# A nanobody interface with a DUF1330 protein

The target was the DUF1330 domain-containing protein from Noviherbaspirillum pedocola.

Target sequence: MPNAYVVGKISVKDERKWVEYRNQVPATIAPWGGEVVFRGKKASDFAKENPYTDIVVIRFPSIEAAKAWEASPAYQSIIPLRQEAAEVMLTAYQA

Starting nanobody, numbered sequentially along the chain: QVQLQESGGGLVQAGGSLRLSCAASGSIGSIGAMGWYRQAPGKQRELVAVIDGGVIYYADSVKGRFTISRDNAKNTVYLQMDSLRPEDTAVYYCNAVLPEDLAVVYWGQGTQVTVSS

Here is the predicted structure of the unmutated complex.
């Protein structure tokens, strides 16, 4: 199975809650084989405007693993905190 | 504060079966995700199976041959391993995440599974 990548595009609304959310994400992804492979801040828009200032990329061993993580009780339980902390576009891509 | 102990490993002929258990003990409220990973000599640790509530995942290499289940009353996860192949030879580790402390992933010490041809 090809790897899957979950891309989060982020604009932080509440920095303290964002740190609280972000600190919990690694333990939610690890059981499903997830690994953060990139974090960054936007430097420039080369074509069309991207309204988000931050990005995270999480690699999973398959699209099924990424979907299982997203549906998991552990991740679902921190979504309310995520929604208070930031505006997030979260999309899975299959390699 | 939480300890995971795997058991049930051993030597088995190809085509045979084993059942692994992983019991969680210590200061436990509830347990979220529990899973199994394996590591063969000289290879990276790889995901085998995970269960969290009603959500289950299997790696493609084990689908249809392995079954993960859990007994919440015993805080124990099981891996039933059928139709074993020499390629399944590895140290099998269990892991767990607690909903109350999502900053920490707990790992067991591992149990050796050896499948001879």

All structures and effects described here were computed predictions, not measurements.

## The CDR2 and CDR3 contacts

The first round introduced Y57D into the nanobody's CDR2, and binding probably deteriorated sharply from that of the starting design, which served as the reference. Y57 had rested against target W32, E64 and A65 and formed a hydrogen bond to target S62. The variant could not be placed reliably on the target. Aspartate plausibly failed both by removing a broad packing surface and by bringing a negative charge near target E64. Tyrosine was kept.

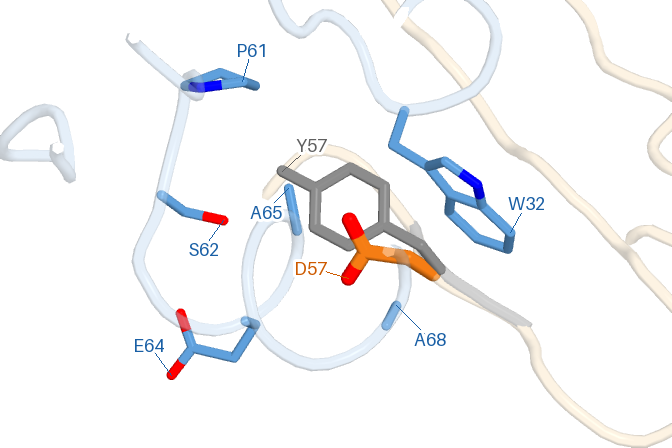
Y57D, with the old side chain in gray, the new one in orange, and target residues including W32, S62, E64 and A65 in blue. In every panel, a dashed line is a polar contact in that particular model; a bond that most other predictions lack is treated as absent in the text.

For V104F, in CDR3, the binding prediction was essentially no change. Valine had only grazed target A27, and the much larger phenylalanine did the same, although binder L102 gained contact with that alanine. Position 104 appeared too peripheral for extra bulk to matter, and the mutation was not retained.

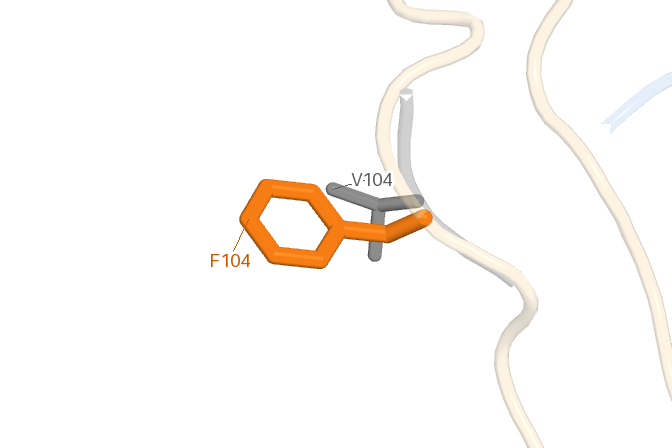
V104F, with no target residue near enough to be drawn.

Predicted binding after L102I was worse than that of the reference. Both isomers lay against target Q24, so the contacts did not explain the loss. Isoleucine branches closer to the backbone and may have suited this CDR3 site less well. Leucine stayed.

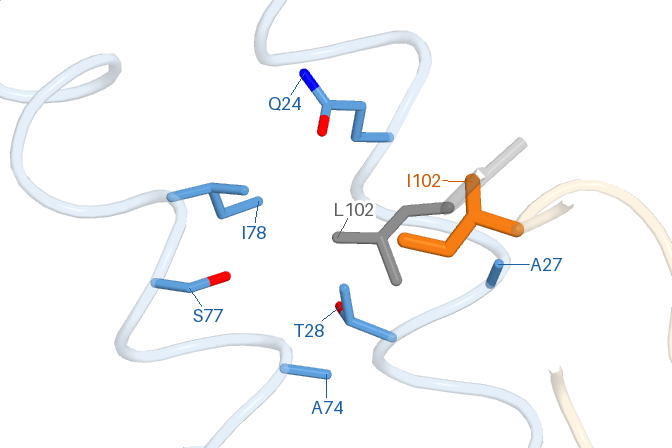
L102I beside target Q24, A27, T28 and I78.

In silico, the affinity of the D52E variant was on par with the reference. In CDR2, D52 had contacted target W32 and P73 and formed a hydrogen bond to the backbone of target A74. Glutamate preserved these interactions and also packed against A74. The site seemed to accept a carboxylate at either length, and aspartate remained in place.

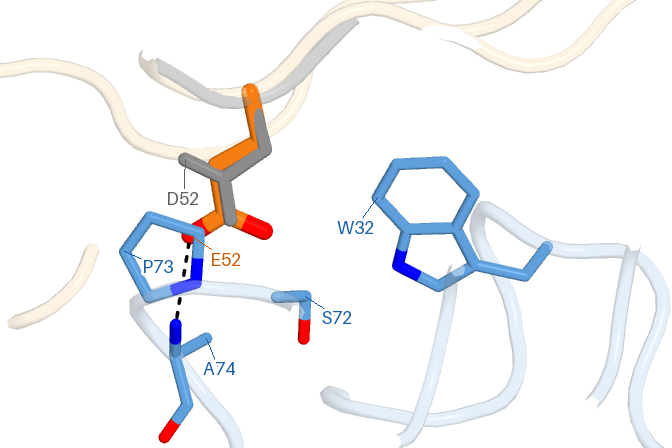
D52E with target W32, S72, P73 and A74.

The D52A+V105A variant was likely to bind far less avidly than the reference, and it had no dependable bound model. D52A removed the carboxylate that had bonded to the backbone of target A74, while V105A shortened a CDR3 side chain that had covered target A27. Either loss could have been responsible, and neither mutation was carried forward.

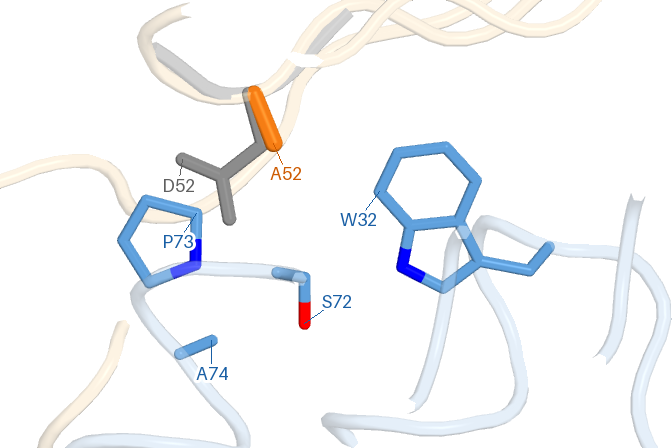
D52A, overlaid on the reference pose, with target W32, S72, P73 and A74.

## Around the target's P31 and W32

With A33K+G53K, binding probably deteriorated severely. Binder A33, in CDR1, had sat against target P31, and binder G53, in CDR2, had just brushed target P73. No trustworthy complex emerged to show where the lysines went. Long, charged side chains may have been hard to accommodate where such small residues had approached the prolines, but their separate effects were unresolved. Both were discarded.

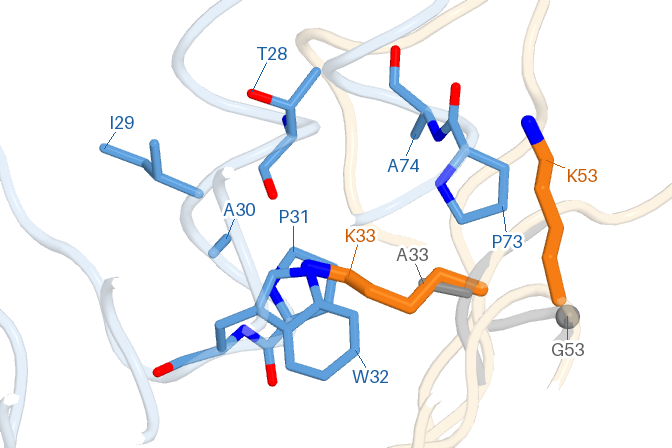
A33K+G53K, overlaid on the reference pose, near target P31, W32, P73 and A74.

The prediction for V50Y+V55F was a large loss of binding. Both CDR2 valines had touched target W32, with V50 also meeting target P31 and V55 reaching target A68 and A71. The variant's position on the target was uncertain. Aromatic rings may have overfilled the space around the tryptophan, although one alone might have done the damage. The valines were retained.

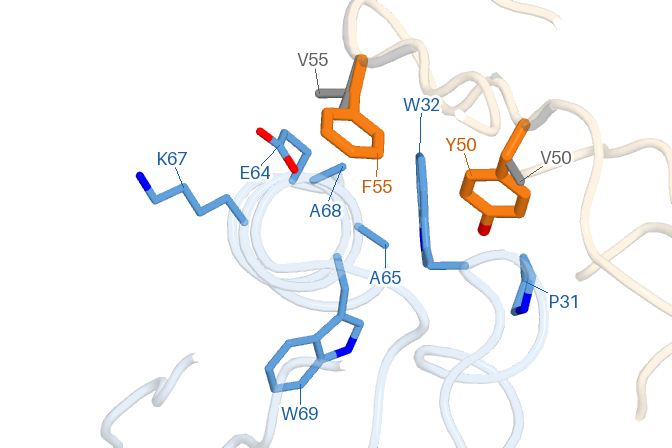
V50Y+V55F, overlaid on the reference pose, among target P31, W32, A65 and A68.

After N95L, in CDR3, modelled binding was better than that of the reference. Asparagine had scarcely reached target P31, whereas leucine packed against it. In the binder's framework, L47 gained contact with target G33, and Y37 lost its hydrogen bond to the backbone of target P31. A nonpolar side chain plausibly made a better neighbour for the proline ring than an amide, which is costly to withdraw from water. The N95L variant became the reference.

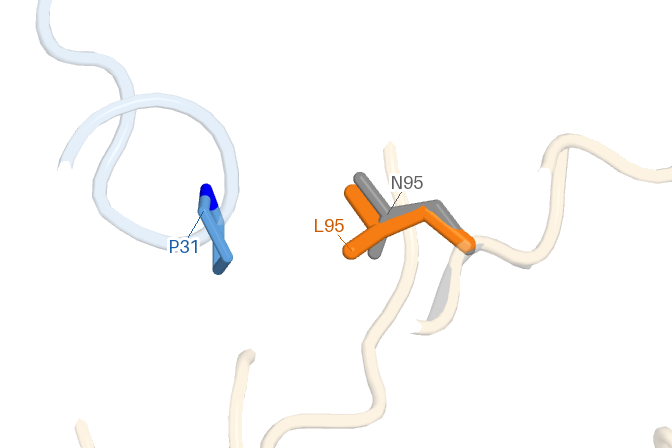
N95L next to target P31.

The next round made L95V, and computed affinity was level with the new reference. Valine made only marginal contact with target P31, while binder L102 and V105 picked up contacts with target A27 and A30, respectively. These may have compensated, or nonpolar character at position 95 may have mattered more than close packing on the proline. Leucine was kept.

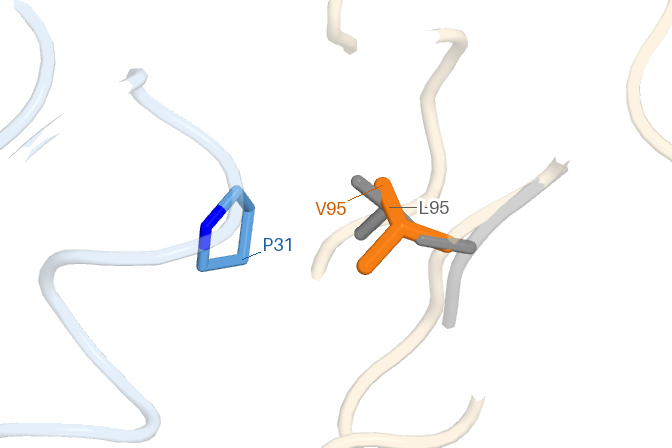
L95V next to target P31.

## Along the target's helices

The D52V+L102M variant was expected to bind much less avidly than the reference, and no reliable binding geometry was found. Valine could not reproduce the side-chain hydrogen bond from binder D52 to the backbone of target A74. Methionine replaced the leucine at target Q24 with a more flexible chain. This round could not apportion the loss between them, and both were dropped.

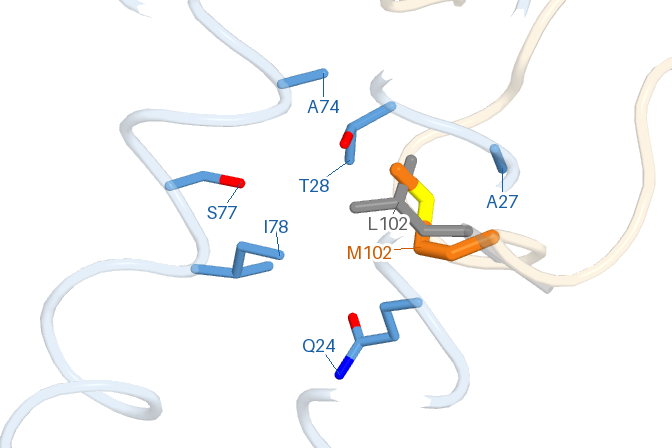
L102M, overlaid on the reference pose, beside target Q24, A27, T28 and I78.

For the V97I variant, binding to the target probably improved. Like valine, isoleucine at this CDR3 position lay against target A27 and P31, and binder L102 gained contact with target A27 as well. The mutation added a carbon while preserving the branch near the backbone, which may have filled the space more snugly where the target's helix gave way to a loop. V97I joined N95L in the reference.

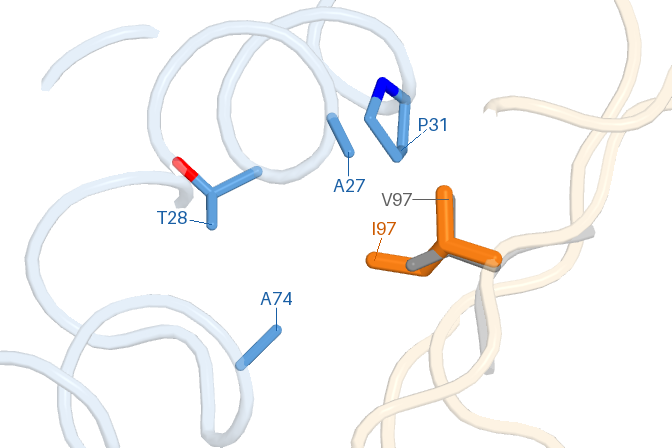
V97I with target A27, T28, P31 and A74.

For Y57Q+V104A, the computed result was a large loss of binding. Glutamine still met target W32, E64 and A65 but lacked tyrosine's hydrogen bond to target S62. Binder A104, like the valine before it, hardly touched target A27. That weak involvement made the polar replacement at position 57 the likelier cause, though the pairing left this unproven. The reference stood.

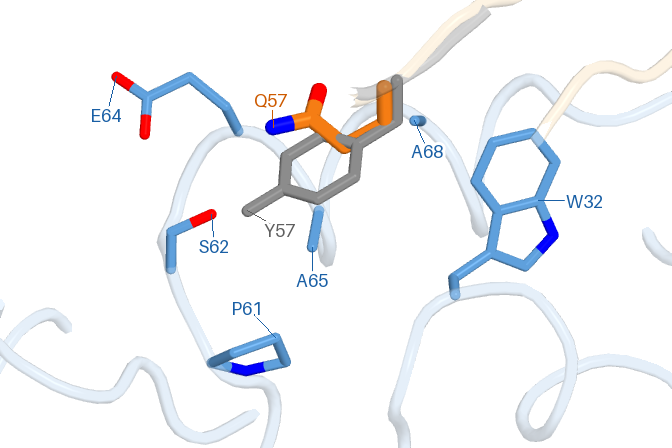
Y57Q facing target W32, S62, E64 and A65.

Binding after Y57M was predicted to be worse than that of the reference. Methionine maintained the packing against target W32, E64 and A65 and gave up the hydrogen bond to target S62. A flexible, unbranched chain perhaps fitted too loosely to make up for the lost ring and hydroxyl group. Hydrophobicity alone seemed insufficient here, and the mutation was set aside.

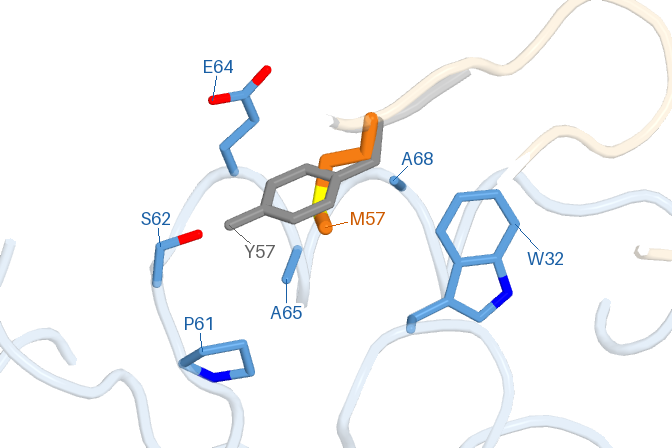
Y57M facing target W32, S62, E64 and A65.

In silico, the affinity of the Y57L+A103H variant improved over the reference. Leucine kept the contacts with target W32, E64 and A65 without bonding to target S62. In CDR3, histidine settled against target N23, which alanine had only skimmed. Elsewhere, binder Y37 regained its hydrogen bond to the backbone of target P31 and packed against that residue, and binder D52 reached target S72. Binder L47 lost contact with target G33, as did binder L102 with target A27.

The bond to target S62 was thus dispensable in this combination. Branched leucine may have fitted the tryptophan better than methionine had, or histidine may have supplied the gain, but neither mutation was tested alone. Both entered the reference.

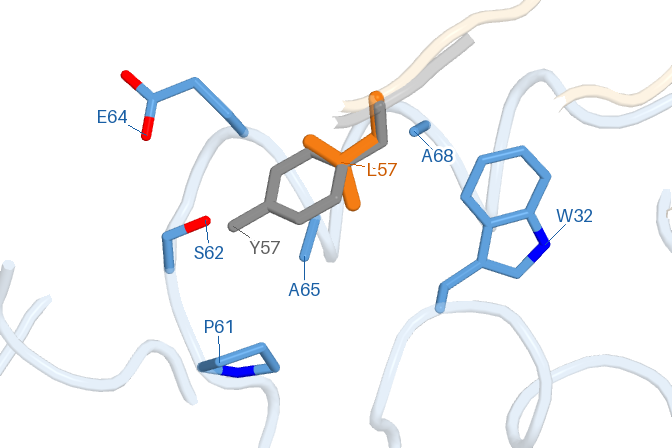
Y57L facing target W32, S62, E64 and A65.

The L57D+L102Y variant was likely to bind far less avidly than this reference. Aspartate held on to target W32 but lost target E64 and A65. Tyrosine kept leucine's contact with target T28, exchanged target Q24 for I78, and formed a hydrogen bond to target S77. The earlier Y57D result suggested that aspartate was harmful here too, while tyrosine's own effect remained unknown. Neither was adopted.

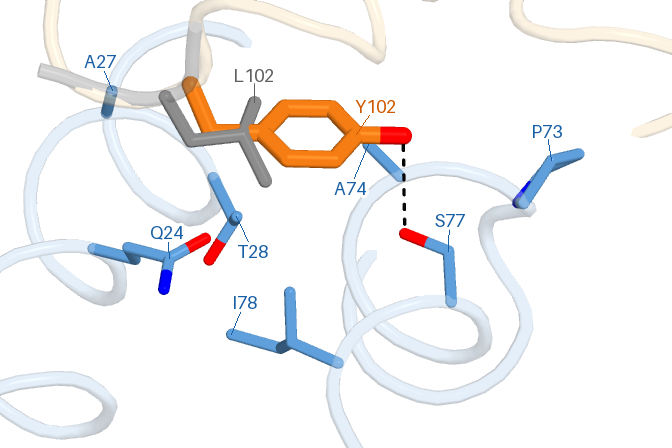
L102Y among target Q24, T28, S77 and I78.

With D52V alone, binding probably deteriorated greatly. Aspartate had contacted target W32, S72 and P73 and bonded to the backbone of target A74, whereas the valine variant could not be positioned with confidence. Backbone NH groups at the start of a helix, where A74 lay, often lack partners and welcome a carboxylate. Such a role would fit the tolerance of glutamate and the losses in the alanine and valine variants. D52 was retained.

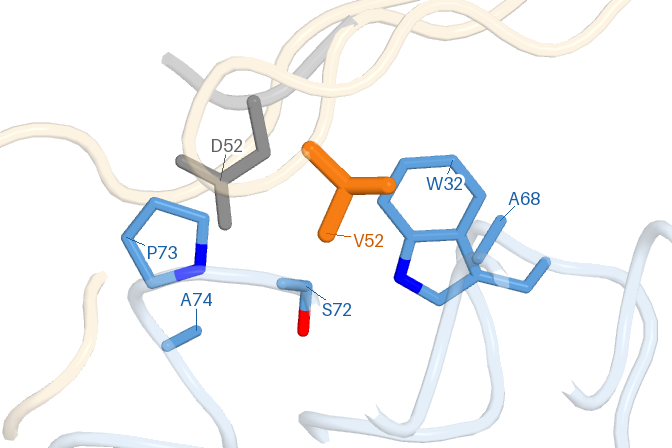
D52V, overlaid on the reference pose, with target W32, S72, P73 and A74.

## The interface as a whole

The best design carried Y57L+N95L+V97I+A103H. It was predicted to bind far better than the starting nanobody, and its interface was modelled with confidence.

Final sequence: QVQLQESGGGLVQAGGSLRLSCAASGSIGSIGAMGWYRQAPGKQRELVAVIDGGVILYADSVKGRFTISRDNAKNTVYLQMDSLRPEDTAVYYCLAILPEDLHVVYWGQGTQVTVSS

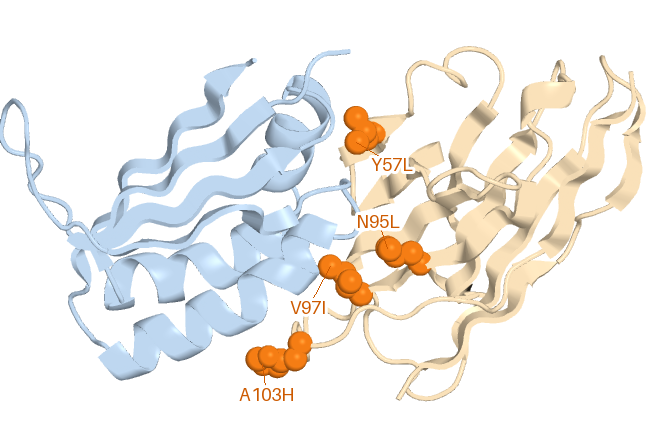
The final complex, with the target in pale blue, the binder in pale orange and the side chains that differ from the start as orange spheres.

The predictions favored a close, largely nonpolar fit around target P31 and W32, supplied by binder A33, L47, V50, V55, L57, L95 and I97, with framework Y37 bonding to the target's backbone. Leucine or valine suited position 95, and isoleucine was preferred to valine at 97. Position 57 was best served by tyrosine or, alongside H103, by leucine. Position 52 called for a carboxylate, from aspartate or glutamate, at the backbone of target A74. Binder L102, H103 and V105 lined the target helix bearing N23, Q24 and A27, with leucine preferred to isoleucine at 102.

The predictions disfavored valine at 52 and aspartate or, less severely, methionine at 57, and they gave no reward for bulk at 104. On the weaker evidence of paired mutations, they also argued against alanine at 52, glutamine at 57, lysines at 33 and 53, and aromatic rings at 50 and 55.